Client: A phenylalanine on one of the target's strands stands out at this site. The target is a DUF2442 domain-containing protein from an unclassified Spirosoma, possibly just one domain of it.

Target sequence: MAALPTFKGVFFQADQVGFELSDGRTILIPLSWSKPLAAATPKQRTSFEITELNVFWDELDEIIGVENLLYGRHLFL

The starting design, an 80-residue minibinder: SKERELLLIFRILYRLLSGEPLSEEDIREIREFLKERGKEEVYEKLFEFKEFDDMHRFMAQQFGNISIGKTRLKELIESQ

Here is the predicted structure of the unmutated complex.
């Protein structure tokens, strides 16, 4: 793959978090894959910063990278 | 693994931030890590950080495979 897609949006539904990517894909993962997100309040979950390659939840000490989202195994640790 | 490789690089950078001199091997590992990922242009920047949080944010902006937050990462490095 010549270049990684970038993050365009983040949303929450039920027990999942969704990521909208620049290549048109939407990736849904269980919140339980991230202990900080799973333990967070709805307000904390929606308090994020989107950058091209990462989504940051500074208050939760959580970060999700686009490469790990697409090609990695788990987002915890 | 890719997670272990990234952790090793962060350990080297943490020692640099703590004022420890880096060996020639440490420098070679940093250069090879950057070269393999097409990021050689950021080499000099890595020596300019004064705070771990700034270095972590910069690294996360350069690479899409960072899935560990700055506080947890610092804890892992410090626990040895």
């Amino acid at each position: 793959m010549a270049a990684l897609p970038t993050f365009k949006g983040v949303f929450f539904q039920a027990d999942q978090v969704g990521f909208e990517l620049s290549d048109g894909r939407t990736i849904l993962i269980p919140l339980s894959w991230s202990k900080p997100l799973a333990a967070a309040t709805p307000k904390q979950r929606t308090s994020f910063e989107i950058t091209e390659l990462n989504v940051f939840w500074d208050e939760l000490d959580e970060i999700i990278g686009v490469e790990n989202l697409l090609y990695g195994r788990h987002l915890f640790l | 693994s890719k997670e272990r490789e990234l952790l090793l690089i962060f350990r080297i950078l943490y020692r640099l931030l703590s004022g420890e001199p880096l060996s020639e091997e440490d420098i070679r590992e940093i250069r090879e890590f950057l070269k393999e990922r097409g990021k050689e242009e950021v080499y000099e920047k890595l020596f300019e950080f004064k705070e771990f949080d700034d270095m972590h944010r910069f690294m996360a902006q350069q690479f899409g495979n960072i899935s560990i937050g700055k506080t947890r990462l610092k804890e892992l490095i410090e626990s040895q």

Consultant: None of these binders has been made or tested, so structures and outcomes alike are computed. Each new design is compared with the best so far, the working design.

Client: In the binder's fourth helix, R57 forms salt bridges with target E49 and D58, and A60 hydrogen-bonds through its backbone to target N54. Both rest against that phenylalanine, F56. Is binding better with R to Y at position 57 and A to K at position 60?

Consultant: No, it is predicted to be far worse, with no reliable placement on the target. Losing arginine's charge or crowding F56 with lysine could each be responsible.

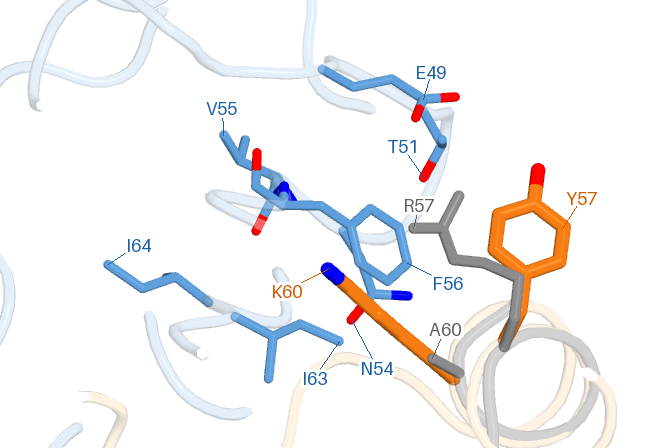
R to Y at position 57 and A to K at position 60, overlaid on the earlier pose near target E49, N54 and F56, with old side chains gray, new ones orange and target residues blue. Dashes in these pictures mark polar contacts in a single prediction; the discussion ignores those that don't recur across predictions.

Client: Binder E44 has no steady contact, while T71 lies against target D61 and bonds to it through the backbone. Would E to D at position 44 and T to N at position 71 be a step backward?

Consultant: No, more like standing still in the predictions. D44 stays uninvolved and N71 keeps threonine's contacts, plausibly because a backbone bond needs no particular side chain.

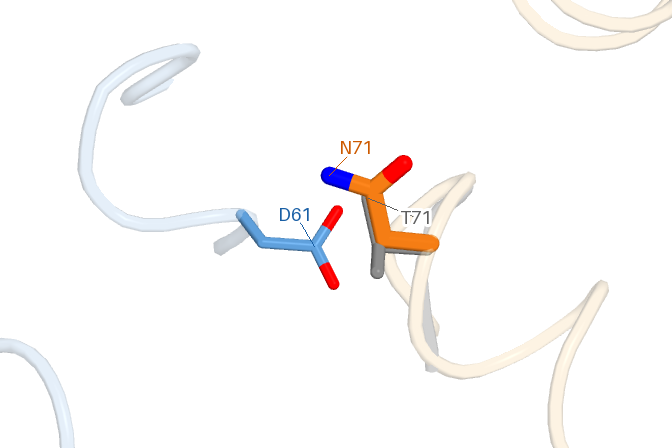
T to N at position 71, beside target D61.

Client: Binder Q62 and I68 graze target L53 and I63 respectively, and R72's backbone bonds to target D61. Could A to E at position 60, Q to M at 62, I to R at 68 and R to F at 72 tighten the hold?

Consultant: No, a far looser hold is predicted, without a dependable pose. Glutamate may fit poorly against target F56, but no substitution is isolated.

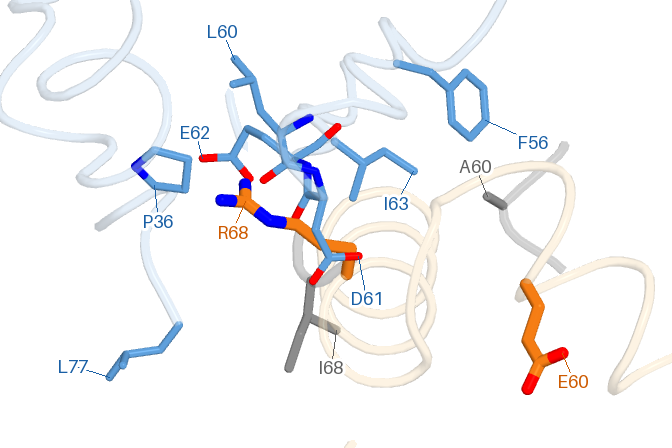
I to R at position 68 and A to E at position 60, overlaid on the earlier pose near target F56, D61 and I63.

Client: Good or bad for binding: I to Y at position 68 alone, in the loop skimming target I63?

Consultant: Neither, as modelled. Tyrosine also only brushes I63, so its extra bulk apparently adds little, although binder I66 now settles against that residue.

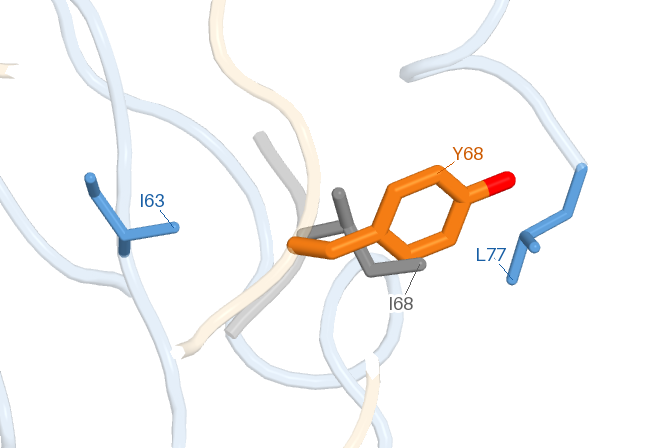
I to Y at position 68, near target I63 and L77.

Client: Binder K70, in the fifth helix, makes a backbone bond to target D61. How does K to R at position 70 compare?

Consultant: It is expected to bind much as the working design does. Arginine keeps that bond and adds a salt bridge to target D58, perhaps too exposed to water to matter.

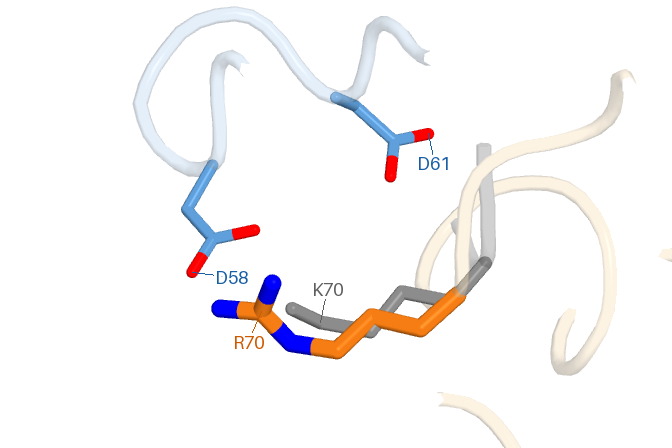
K to R at position 70, with target D58 and D61.

Client: Returning to binder residues facing target F56, I63 and D61, which way does binding move with R to M at position 57, A to I at 60, I to L at 68 and R to K at 72?

Consultant: Sharply downward in the predictions, with no credible pose. The last two are conservative, so I suspect the lost charge at 57 or the added bulk at 60.

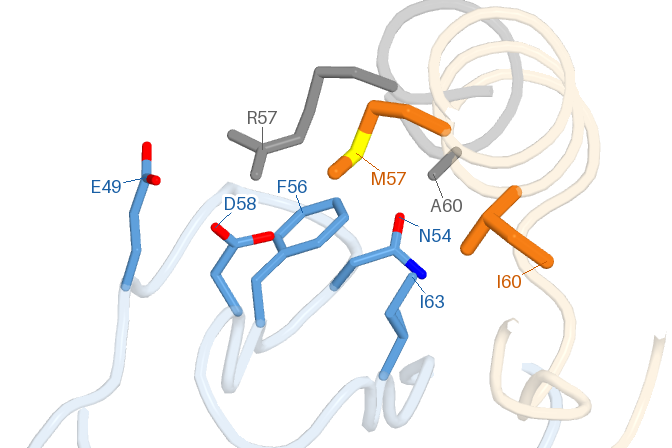
R to M at position 57 and A to I at position 60, near target E49, F56 and D58.

Client: Binder H56, in the fourth helix, has no steady contact. Is binding better with H to Y at position 56?

Consultant: Yes, it is predicted to be better, and this becomes the working design. Tyrosine lightly touches target F56 and I63, and binder I66 packs against I63, though binder S67 loses its hydrogen bond to target N68. The larger ring may help cover this hydrophobic patch.

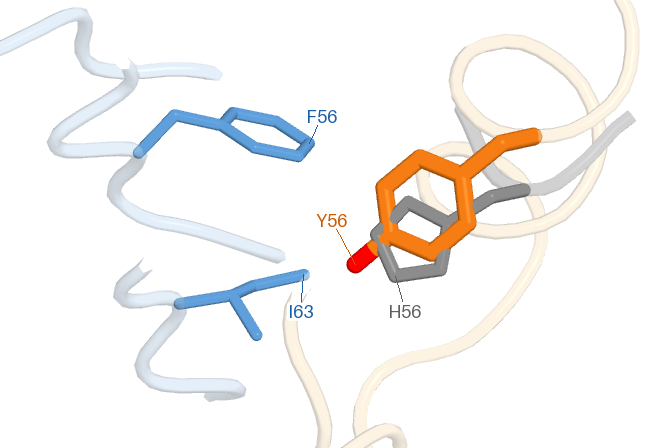
H to Y at position 56, beside target F56 and I63.

Client: Binder K2, in the first helix, forms a salt bridge with target E67, and Q61 leans on target F56. Would K to R at position 2 and Q to D at position 61 be a step backward?

Consultant: No, a predicted step forward, and both carry into the working design. R2 sits near the target's likewise positive R73, while binder D61 just grazes target T51, L53, N54 and F56. These contacts don't explain the gain.

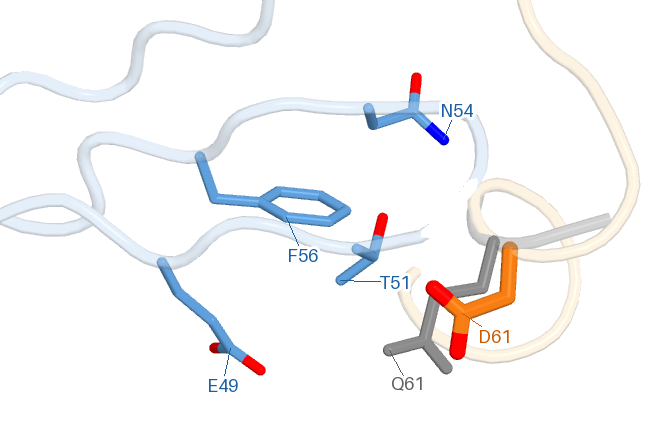
Q to D at position 61, near target T51, N54 and F56.

Client: Binder F63, in the loop, bonds through its backbone to target N54. Could F to M at position 63 tighten the hold?

Consultant: No, the modelled hold stays similar. Methionine keeps the bond, suggesting the ring is dispensable. The working design retains F63.

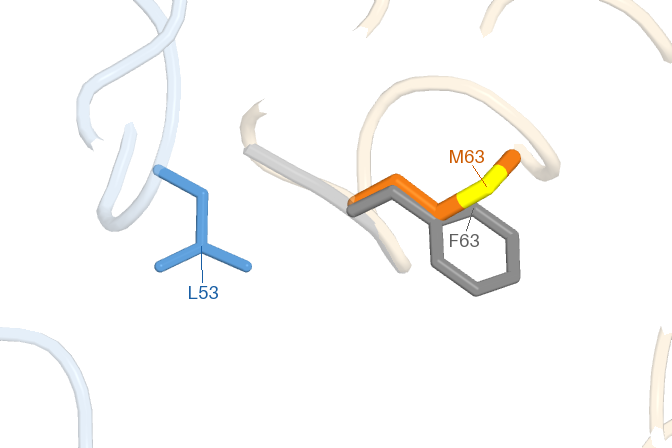
F to M at position 63, near target L53.

Client: Binder S67 now rests on target H74, and A60, F63 and K70 supply backbone bonds. Good or bad: A to L at position 60, F to V at 63, S to V at 67 and K to D at 70?

Consultant: Very bad, by prediction, and no convincing pose emerges. Leucine may crowd target F56, or aspartate may repel target D58 and D61; the causes can't be separated.

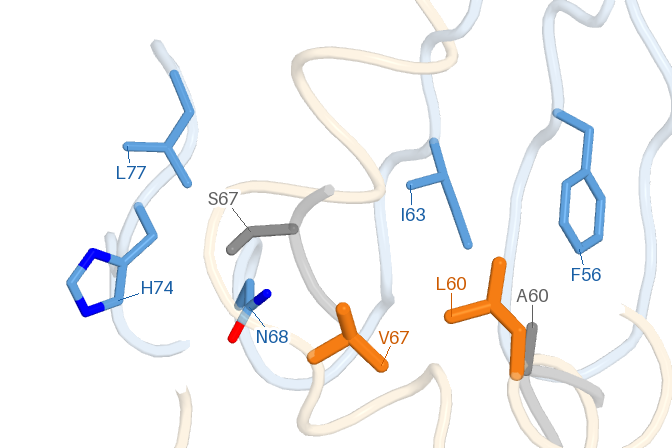
S to V at position 67 and A to L at position 60, overlaid on the earlier pose near target F56, N68 and H74.

Client: The binder's loop residue I66 packs against target I63. How does I to S at position 66 compare?

Consultant: It is predicted to bind far more weakly. Serine still touches I63, and binder E3 and S67 gain bonds to the backbone of target H74 and L75. But binder F63 loses its bond to target N54, and G64 loses its backbone pairing with target V66 and E67. Isoleucine's hydrophobic bulk probably holds the loop in position.

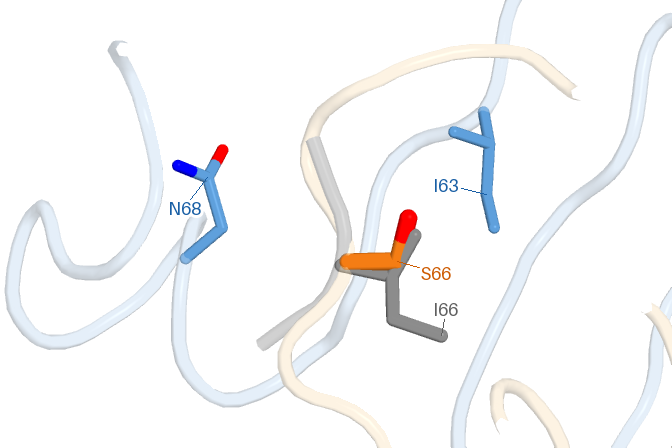
I to S at position 66, with target I63 and N68.

Client: Binder R2 sits close to the positive target R73. Which way does binding move with R to E at position 2?

Consultant: No real change is predicted. Glutamate removes the like-charge pairing but finds no steady partner, so this charge seems to matter little.

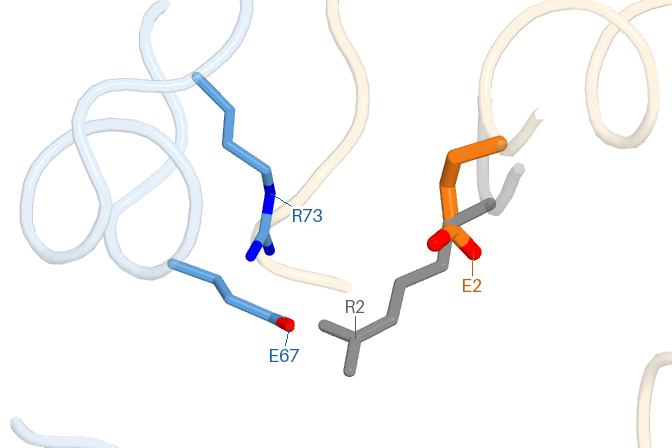
R to E at position 2, near target E67 and R73.

Client: Binder G64 pairs backbone to backbone with target V66, E67 and N68; R57 and D61 border target F56, and I66 meets target I63. Is binding better with R to I at position 57, D to M at 61, G to Y at 64 and I to W at 66?

Consultant: No, far worse is predicted, with no trustworthy pose. Tyrosine may not fit where glycine approaches so closely, though the other substitutions could also be responsible.

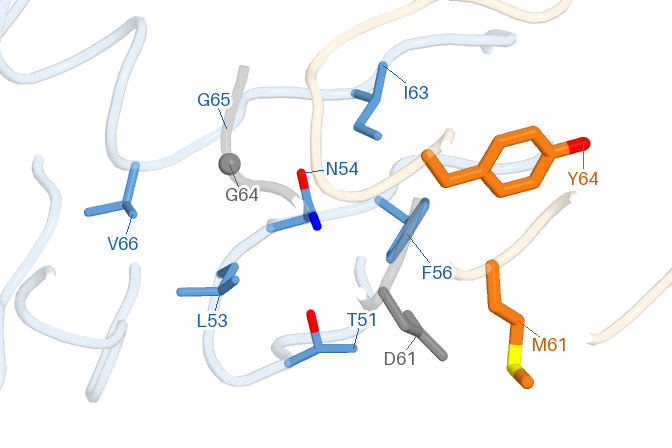
G to Y at position 64 and D to M at position 61, overlaid on the earlier pose near target N54, F56 and V66.

Client: Binder Y56 brushes target F56 and I63, Q62 skims L53, S67 touches H74, and R72 bonds to D61. Would Y to A at position 56, Q to W at 62, S to L at 67 and R to K at 72 be a step backward?

Consultant: Yes, predicted binding worsens greatly, and the binder finds no settled position. Removing the helpful tyrosine may contribute, but the cause is unresolved.

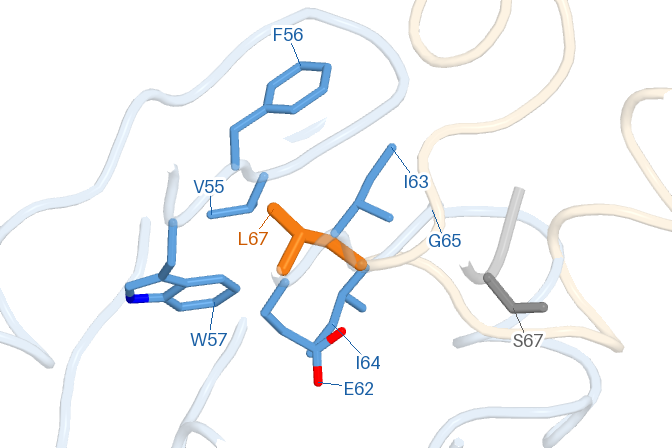
S to L at position 67, overlaid on the earlier pose near target F56, I63 and G65.

Client: Could I to R at position 66, replacing the isoleucine against target I63, tighten the hold?

Consultant: No, the computed hold is far looser. The pose shifts, arginine lies against target R73, H74 and L75, and the same backbone bonds vanish as with serine. Both results suggest the loop needs a hydrophobic anchor.

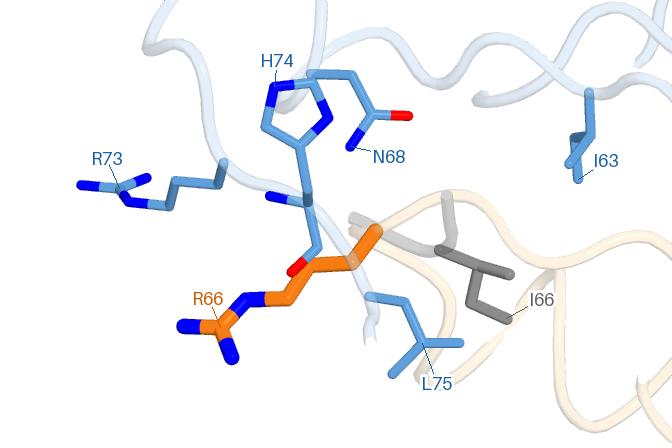
I to R at position 66, with target I63, R73, H74 and L75.

Client: Binder E3 hydrogen-bonds to target H74 and F63 to N54. N65 rests on target E67 and bonds through its backbone to N68, while I77 has no steady contact. Good or bad: E to Q at position 3, F to M at 63, N to S at 65 and I to L at 77?

Consultant: Good, as predicted, and all four enter the working design. M63 and S65 preserve the old contacts, binder Q3 and L77 have no steady ones, and R2 now packs against target R73. Methionine alone is neutral, and the contacts don't reveal the source of the gain.

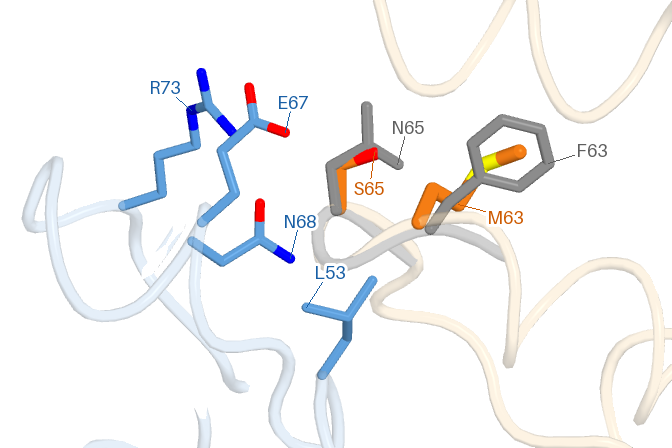
N to S at position 65 and F to M at position 63, near target L53, E67 and N68.

Client: Binder R57 bridges to target E49 and lies on F56, while Q62 grazes target L53. How does R to K at position 57 with Q to L at position 62 compare?

Consultant: It is predicted to bind far more weakly. Lysine still touches F56 and bridges to E49, plus D58, while L62 has no steady contact. Binder R2 loses target E67 and R73, as Q3, L6 and L7 meet target L75 or F76. Arginine's flat end may suit F56 better, but either substitution could be responsible.

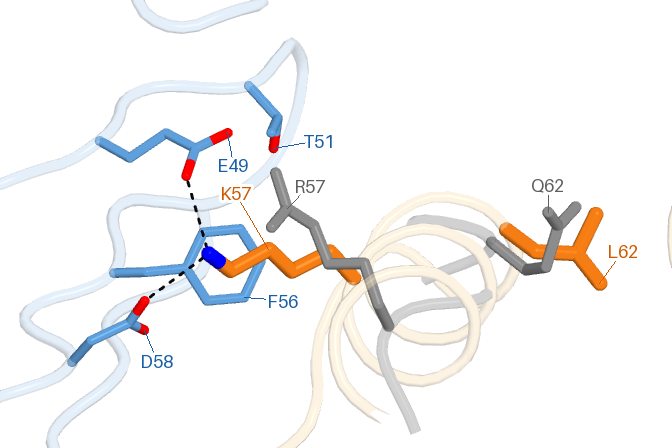
R to K at position 57 and Q to L at position 62, near target E49, F56 and D58.

Client: Which design is best overall?

Consultant: The one carrying R2, Q3, Y56, D61, M63, S65 and L77. It is predicted to bind far better than the start, with a confidently modelled interface.

Its sequence: SRQRELLLIFRILYRLLSGEPLSEEDIREIREFLKERGKEEVYEKLFEFKEFDDMYRFMADQMGSISIGKTRLKELLESQ

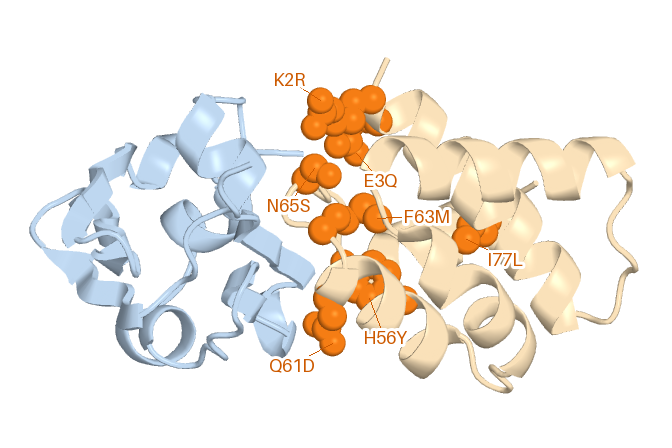
The final complex, with the target pale blue, the binder pale orange and side chains that differ from the start as orange spheres.

Client: What does this target want from a binder?

Consultant: The predictions favor hydrophobic cover for target F56 and I63, surrounded by backbone hydrogen bonds. Binder positions 60 and 63 bond to target N54, G64 pairs with V66 through N68, and positions 70 to 72 engage target D61. Some of these tolerate substitutions, such as methionine at 63, arginine at 70 and asparagine at 71.

The clearest side-chain preferences are tyrosine over histidine at 56 and isoleucine at 66, where small polar or charged replacements are best avoided. The predictions also favor keeping arginine at 57 against target E49 and F56, a small alanine at 60 and glycine at 64, though those positions change only alongside others. Avoid crowding these close approaches, and don't count on an extra salt bridge to improve predicted binding.